Scientist: Which surface of the target does this nanobody cover?

Colleague: A patch of Mycobacterium antibiotic biosynthesis monooxygenase domain-containing protein, where a loop rich in proline and alanine lies beside strands bearing charged residues. All structures and binding outcomes here are computed, not measured.

Scientist: Numbering runs sequentially along each chain, without an antibody scheme.

The target is: MTVIVLLELKFKPDEVGAGRELMGRTLETTRAFEGNLRTDVWVDEDDEAHWIIYEEWESVEHDEAYRAFRAGEGKVTQLPPLLAAPPVKTRYTTTDV

The starting nanobody is: EVQLLESGGGLVQPGGSLRLSCAASGFTFSSYIMSWVRQAPGKGPEWVSGIDPEEGSAYYADSVQGRFTISRDNSKNTLYLQMNSLRAEDTAVYYCARQRKRGVLNLNSLSAYDSRGQGTLVTVSS

A model of the two together, with the target as the first chain:
């Protein structure tokens, strides 16, 4: 069952450029990770520091394997210093309407 | 019932250190982003630091980066803030706060938190 993850990021205003560079490299790994169907970056029209990372995964298990990777050997230690807030992750399923 | 109890505040000289603690109960502590928020006299709330659920990463406001360290011990349901190199402008009531799971990213607004304690006073004065 396909799942959708929204990861909400808020960069410090003076770190958006560094954030763009880091996330460009980081998301290459995300898009190549087993079970990633799609990863897009949405930027708030009114706040360039406010991003949503939209991710599609083949299953909950694939999402959880990716999160475990990022909690361990794939941790992006350069990201937290660039952020004005902890990221907020929310997972969704789709429905027919 | 969610409870958050801060402790460890006090009077300290500039350049000094304090360690704040927050005892949490009534919820699954390890599943929430936890924050320290401070309010100086006559000022609005200011987010100081936050820490991811589980044993995730720590995040800091520019004003405290490099001087403060947030940590959590999920086995003890306790949040900590180690404050080093304290300055007069760090004087405030410090609150332990549980961040809402659905995101409004204005952490300087109390609406970002669904629970907080009564606070512990930190006074930095010579």
């Amino acid at each position: 069952m396909t799942v959708i993850v929204l990861l909400e990021l808020k960069f410090k205003p003076d770190e958006v450029g560094a954030g763009r560079e880091l996330m460009g490299r980081t998301l290459e790994t995300t898009r190549a990770f087993e079970g990633n169907l799609r990863t897009d970056v949405w930027v708030d029209e009114d706040d360039e520091a406010h991003w949503i990372i939209y991710e599609e995964w083949e299953s909950v298990e694939h999402d959880e394997a990716y999160r475990a990777f990022r909690a361990g050997e794939g941790k992006v230690t350069q990201l937290p210093p660039l952020l004005a807030a902890p990221p907020v992750k929310t997972r969704y399923t789709t429905t027919d309407v | 019932e969610v409870q958050l109890l801060e402790s460890g505040g006090g009077l300290v000289q500039p350049g000094g250190s304090l360690r704040l603690s927050c005892a949490a109960s009534g919820f699954t502590f390890s599943s929430y982003i936890m924050s320290w928020v401070r309010q100086a006299p006559g000022k609005g709330p200011e987010w100081v630091s936050g820490i991811d659920p589980e044993e995730g990463s720590a995040y800091y406001a520019d004003s405290v980066q490099g001087r403060f360290t947030i940590s959590r011990d999920n086995s003890k349901n306790t949040l900590y803030l180690q404050m080093n190199s304290l300055r007069a402008e760090d004087t405030a009531v410090y609150y332990c706060a549980r961040q809402r799971k659905r995101g409004v990213l204005n952490l300087n607004s109390l609406s970002a938190y669904d629970s907080r304690g009564q606070g512990t006073l930190v006074t930095v004065s010579s």

Mutations are always in the binder, and the parent is the best design so far. Binder Ile33 in CDR1 rests on target Pro86, and Ser57 in CDR2 on target Pro80. Does binding get worse or better with p.Ile33Phe + p.Ser57Tyr?

Colleague: Much worse, most likely. No reliable pose emerges. Either ring might crowd the interface.

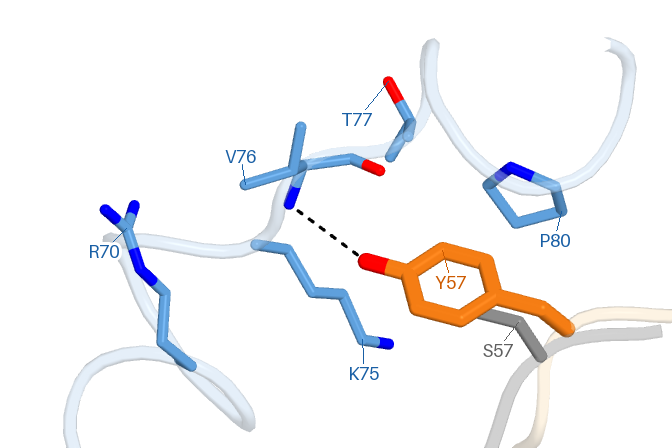
p.Ser57Tyr, with the old side chain gray, the new one orange, and target residues including Lys75 and Pro80 blue. Each close-up shows one of several predicted models, with close polar atoms joined by dashes; the text goes by what most predictions agree on, which may be fewer bonds.

Scientist: Binder Tyr59 in CDR2 lies across target Pro80, Leu83, Ala85, Pro86 and Pro87. Would p.Tyr59Leu give me a better binder?

Colleague: No, a far worse one is predicted, with no dependable placement. Leucine probably cannot replace the ring's broad contact with this nonpolar surface.

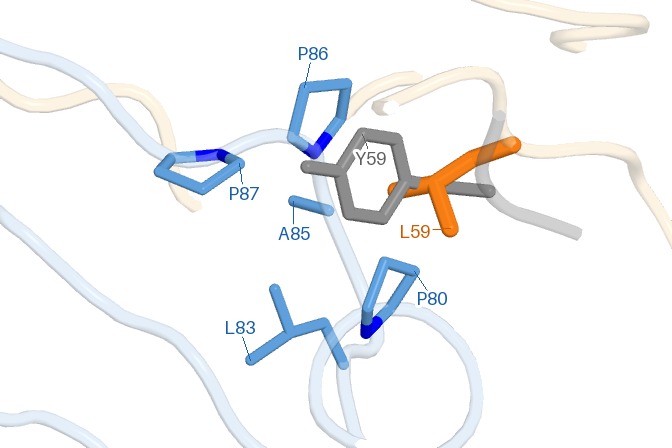
p.Tyr59Leu with target Pro80, Leu83 and Pro86.

Scientist: Neighbouring binder Ala58 only grazes target Pro80. Is binding lower or higher after p.Ala58Tyr + p.Tyr59Met?

Colleague: Much lower, as modelled, and the pose is uncertain. Losing Tyr59 could suffice, though bulk at 58 may contribute.

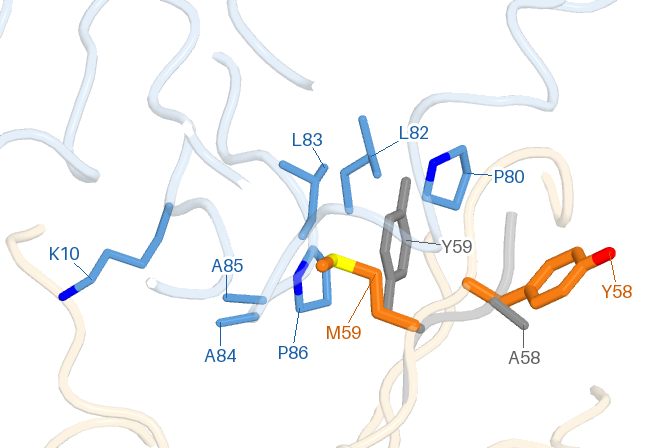
p.Ala58Tyr + p.Tyr59Met laid onto the parent's pose, with target Pro80, Leu83 and Pro86.

Scientist: Binder Ser109 in CDR3 has no steady target contact. Evaluate p.Ala58Gly + p.Ser109Asn against the parent.

Colleague: It probably outperforms it by far, and becomes the parent. Gly58 still grazes target Pro80 and Asn109 finds no steady partner, so contacts neither explain the gain nor show which mutation matters.

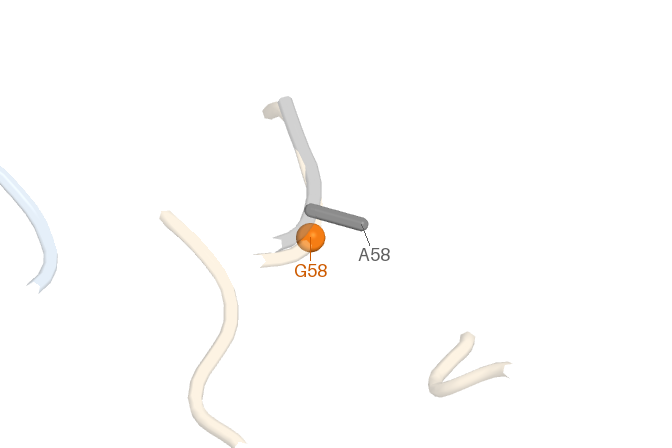
p.Ala58Gly, with no target residue close enough to draw.

Scientist: Binder Ser57 sits against target Pro80, while Gln99 in CDR3 brushes target Pro86 and Val88. Is p.Ser57Asp + p.Gln99Leu worse or better?

Colleague: Much worse, most likely. Asp57 keeps its proline contact and forms a salt bridge with target Lys75, Leu99 brushes only target Val88, and binder Trp47 gains target Pro86. The added contacts leave the loss unexplained.

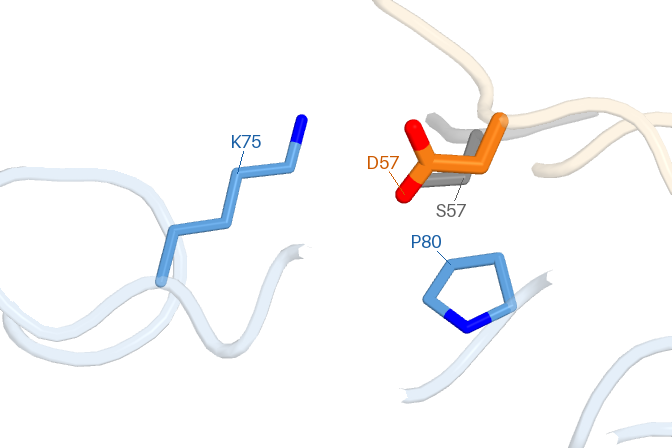
p.Ser57Asp with target Lys75 and Pro80.

Scientist: Binder Ile33 rests on target Pro86, and Gly58 skims target Pro80. Would ordering p.Ile33Tyr + p.Gly58Phe get me a better binder?

Colleague: No, expect a far worse one. Both contacts persist, but the pose shifts. Binder Glu55 gains a backbone hydrogen bond with target Lys75, binder Leu105 gains target Glu8 and Lys10, and binder Leu107 leaves target Ala85. The larger residues may force a poorer fit.

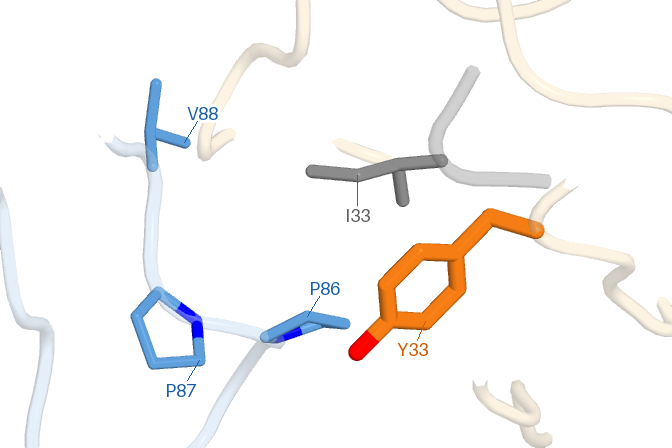
p.Ile33Tyr with target Pro86, Pro87 and Val88.

Scientist: In CDR3, Lys101 grazes target Val88 and Leu107 leans on target Ala85. Is binding lower or higher after p.Lys101Arg + p.Leu107Asp?

Colleague: Predicted binding is much lower, without a trustworthy pose. Aspartate beside a nonpolar loop probably sheds water without compensation.

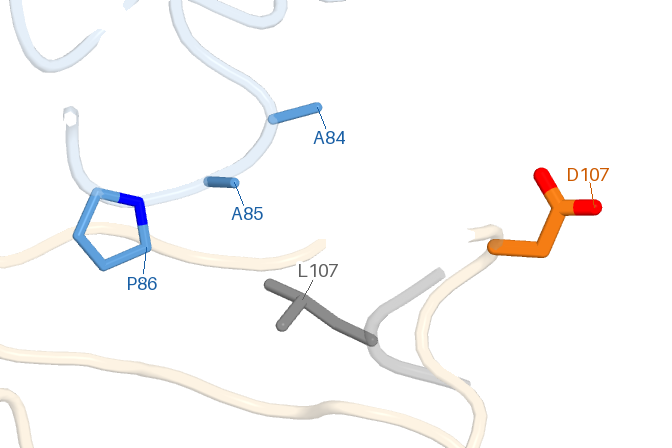
p.Leu107Asp laid onto the parent's pose, with target Ala84, Ala85 and Pro86.

Scientist: Asp52 in CDR2 lightly touches target Pro86 and Pro87. How does p.Asp52Gly + p.Leu107Asp, replacing that same leucine, compare with the parent?

Colleague: It probably underperforms badly, again with no settled pose. Asp107 is the shared suspect, although neither design isolates it.

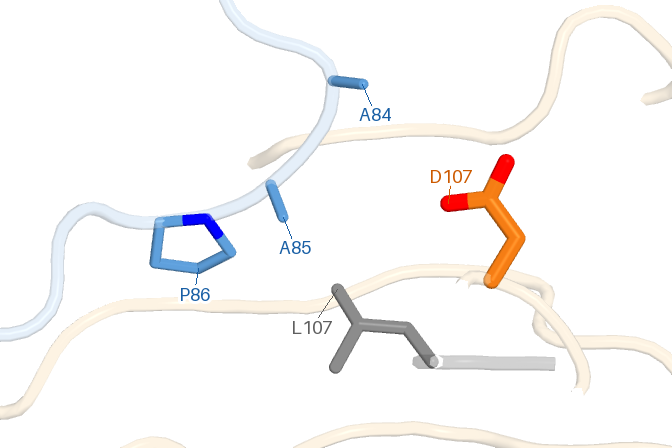
p.Leu107Asp with target Ala84, Ala85 and Pro86.

Scientist: Arg102 in CDR3 skims target Thr90 and Tyr92 on a strand. Does p.Arg102Tyr make binding worse or better?

Colleague: Worse, most likely. Tyrosine retains only a light touch on target Thr90. Arginine's reach or charge may help, but such faint contacts say little.

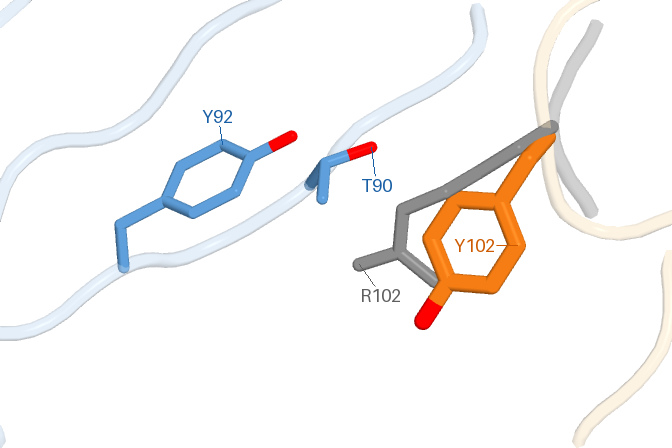
p.Arg102Tyr with target Thr90 and Tyr92.

Scientist: Would p.Ser57Tyr + p.Arg102Gln, replacing that arginine and the serine on target Pro80, give a better binder?

Colleague: No, a much worse one is predicted. Tyr57 lies against target Lys75 and Pro80 and hydrogen-bonds to the backbone of target Val76, while Gln102 has no lasting contact. Bulk at 57 or losing arginine could be responsible.

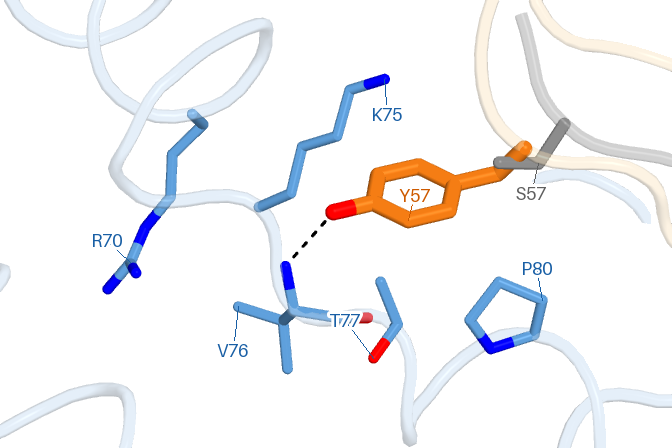
p.Ser57Tyr with target Lys75, Val76 and Pro80.

Scientist: Gly50 in CDR2 just reaches target Pro86. Is binding lower or higher after p.Gly50Pro?

Colleague: Far lower by computation, with no reliable pose. Proline adds bulk and restricts the backbone, which may distort the base of CDR2.

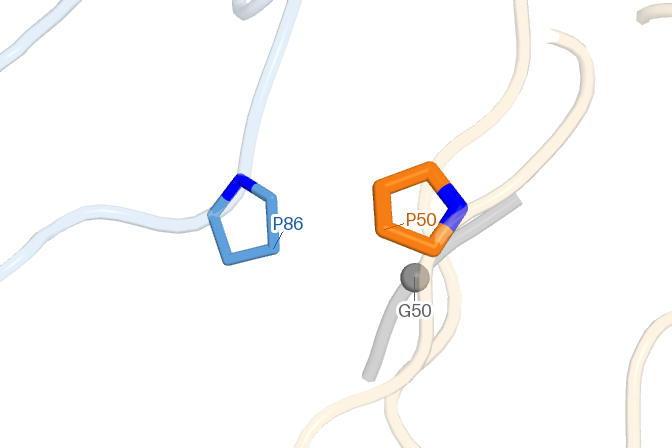
p.Gly50Pro with target Pro86.

Scientist: Binder Tyr59 covers the proline-rich patch, and Arg102 skims target Thr90 and Tyr92. Evaluate p.Tyr59Trp + p.Arg102Asn.

Colleague: It probably falls far below the parent, and cannot be placed confidently. Tryptophan may be too large here, though the arginine change confounds that reading.

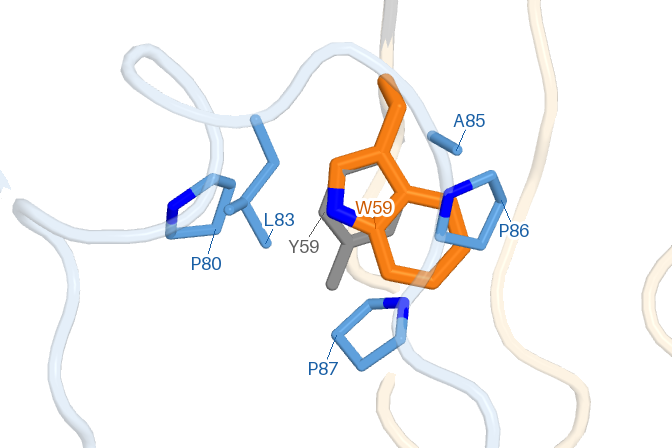
p.Tyr59Trp laid onto the parent's pose, with target Pro80, Leu83 and Pro86.

Scientist: Binder Gly58 grazes target Pro80, and Val104 in CDR3 brushes target Glu8 and Lys10. Is p.Gly58Pro + p.Val104Thr worse or better?

Colleague: Better, most likely, so this becomes the parent. Pro58 still grazes target Pro80 and Thr104 touches nothing consistently, but binder Leu105 gains packing against target Glu8, Lys10 and Ala85. The benefit may come indirectly, through how CDR3 sits.

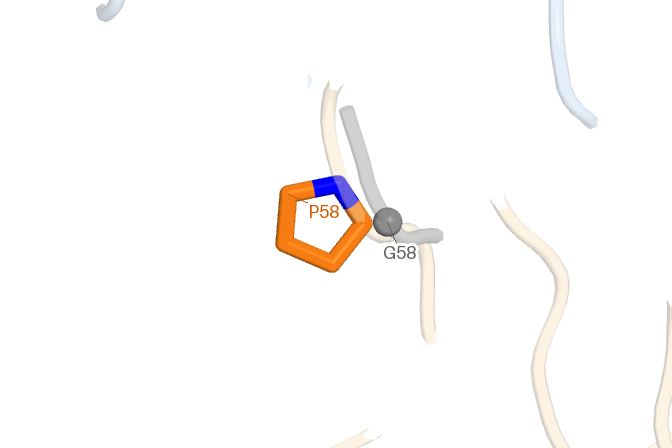
p.Gly58Pro, with no target residue close enough to draw.

Scientist: With that proline hardly touching target Pro80, would reverting it through p.Pro58Gly give a better binder?

Colleague: Yes, a better one is predicted, and it becomes the parent. The light contact is unchanged, so glycine may simply suit the backbone. This design differs from the earlier Gly58 parent only by p.Val104Thr, which credits threonine with the net gain.

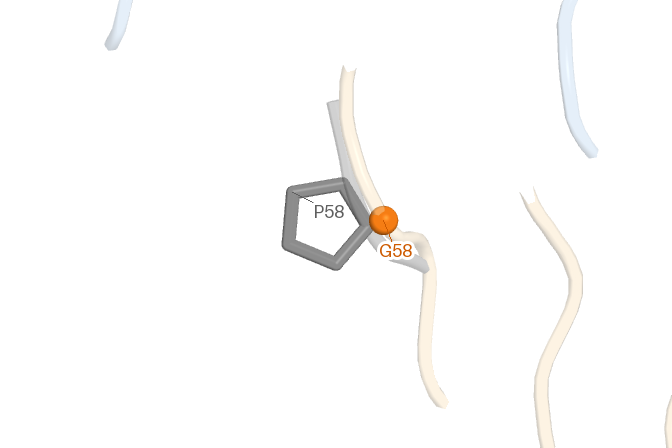
p.Pro58Gly, with no target residue close enough to draw.

Scientist: Leu105 in CDR3 now nestles against target Glu8, Leu9, Lys10 and Ala85. Is binding lower or higher after p.Leu105Glu?

Colleague: Much lower, as modelled. Glutamate merely brushes target Lys10. Despite its charges, this site probably rewards nonpolar packing along the side chains' carbon stems, and target Glu8 may repel an acid.

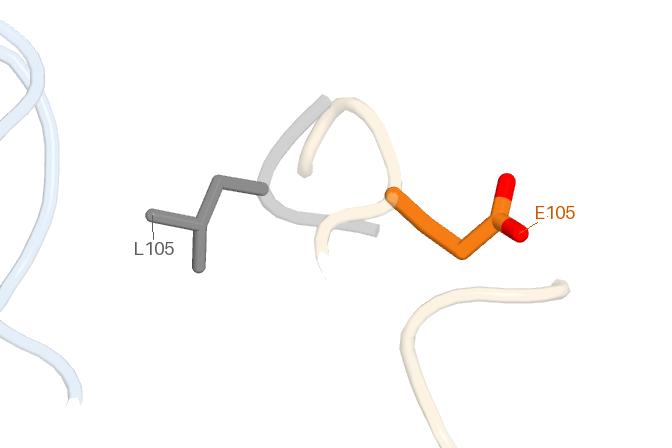
p.Leu105Glu, with the parent laid onto the new pose and no target residue close enough to draw.

Scientist: Ile51 in CDR2 grazes target Pro86, while Gly103 in CDR3 has no regular partner. How does p.Ile51Glu + p.Gly103Ala compare with the parent?

Colleague: It probably underperforms. Glu51 loses contact and Ala103 brushes target Val88. Binder Glu54, Glu55 and Gln65 gain polar contacts with target Lys89, Lys75 and Lys12 respectively, but binder Leu105 leaves target Ala85. The new polar bonds may not repay lost packing.

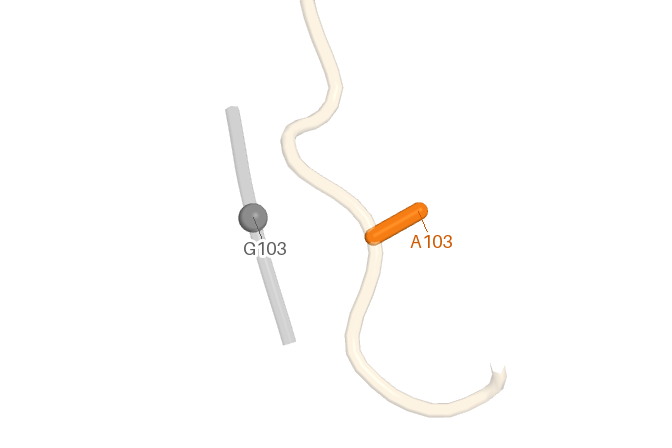
p.Gly103Ala, with no target residue close enough to draw.

Scientist: Binder Tyr59 covers target Pro80, Leu83, Pro86 and Pro87, and binder Leu105 rests against target Glu8, Leu9, Lys10 and Ala85. Does binding get worse or better with p.Tyr59Ile + p.Leu105Trp?

Colleague: Much worse, most likely. Ile59 trades target Pro87 for Ala85. Trp105 hydrogen-bonds to target Glu8 and contacts it along with target Lys10, His50, Ala85 and Val88. Binder Tyr60 loses its backbone hydrogen bond to target Lys12. Losing that bond and the Tyr59 ring may outweigh the additions.

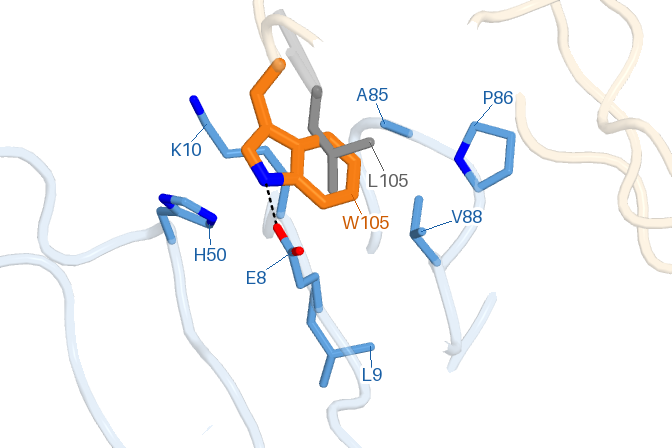
p.Leu105Trp with target Glu8, Lys10, His50, Ala85 and Val88.

Scientist: Which design is best overall?

Colleague: The one carrying p.Ala58Gly + p.Val104Thr + p.Ser109Asn. Predicted to bind far better than the start, it reads: EVQLLESGGGLVQPGGSLRLSCAASGFTFSSYIMSWVRQAPGKGPEWVSGIDPEEGSGYYADSVQGRFTISRDNSKNTLYLQMNSLRAEDTAVYYCARQRKRGTLNLNNLSAYDSRGQGTLVTVSS

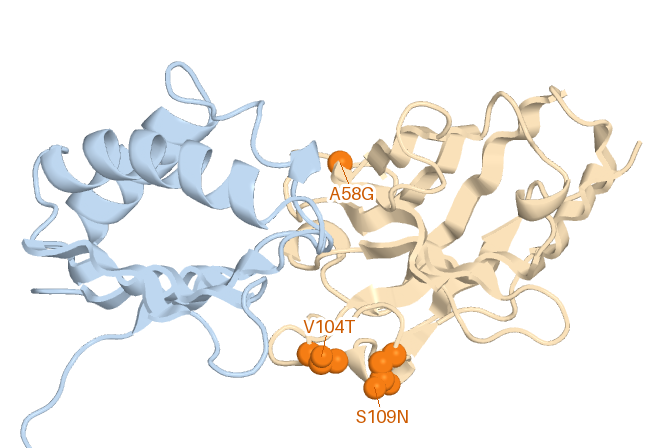
The final complex, target pale blue and binder pale orange, with side chains that differ from the start as orange spheres.

Scientist: What does this target want from a binder?

Colleague: The predictions favor close nonpolar packing on target Pro80 and Leu83 through Pro87, supplied by binder Tyr59, Ile33, Trp47 and Leu107. Binder Leu105 bridges that loop and the strand, while binder Tyr60's backbone and Asp62's charge hold target Lys12. The predictions also favor glycine at binder positions 50 and 58, arginine at 102 and threonine at 104. They disfavor replacing Tyr59, an acid at 105 and, on the evidence of paired mutations only, an acid at 107 or aromatic rings at 33, 57 and 58.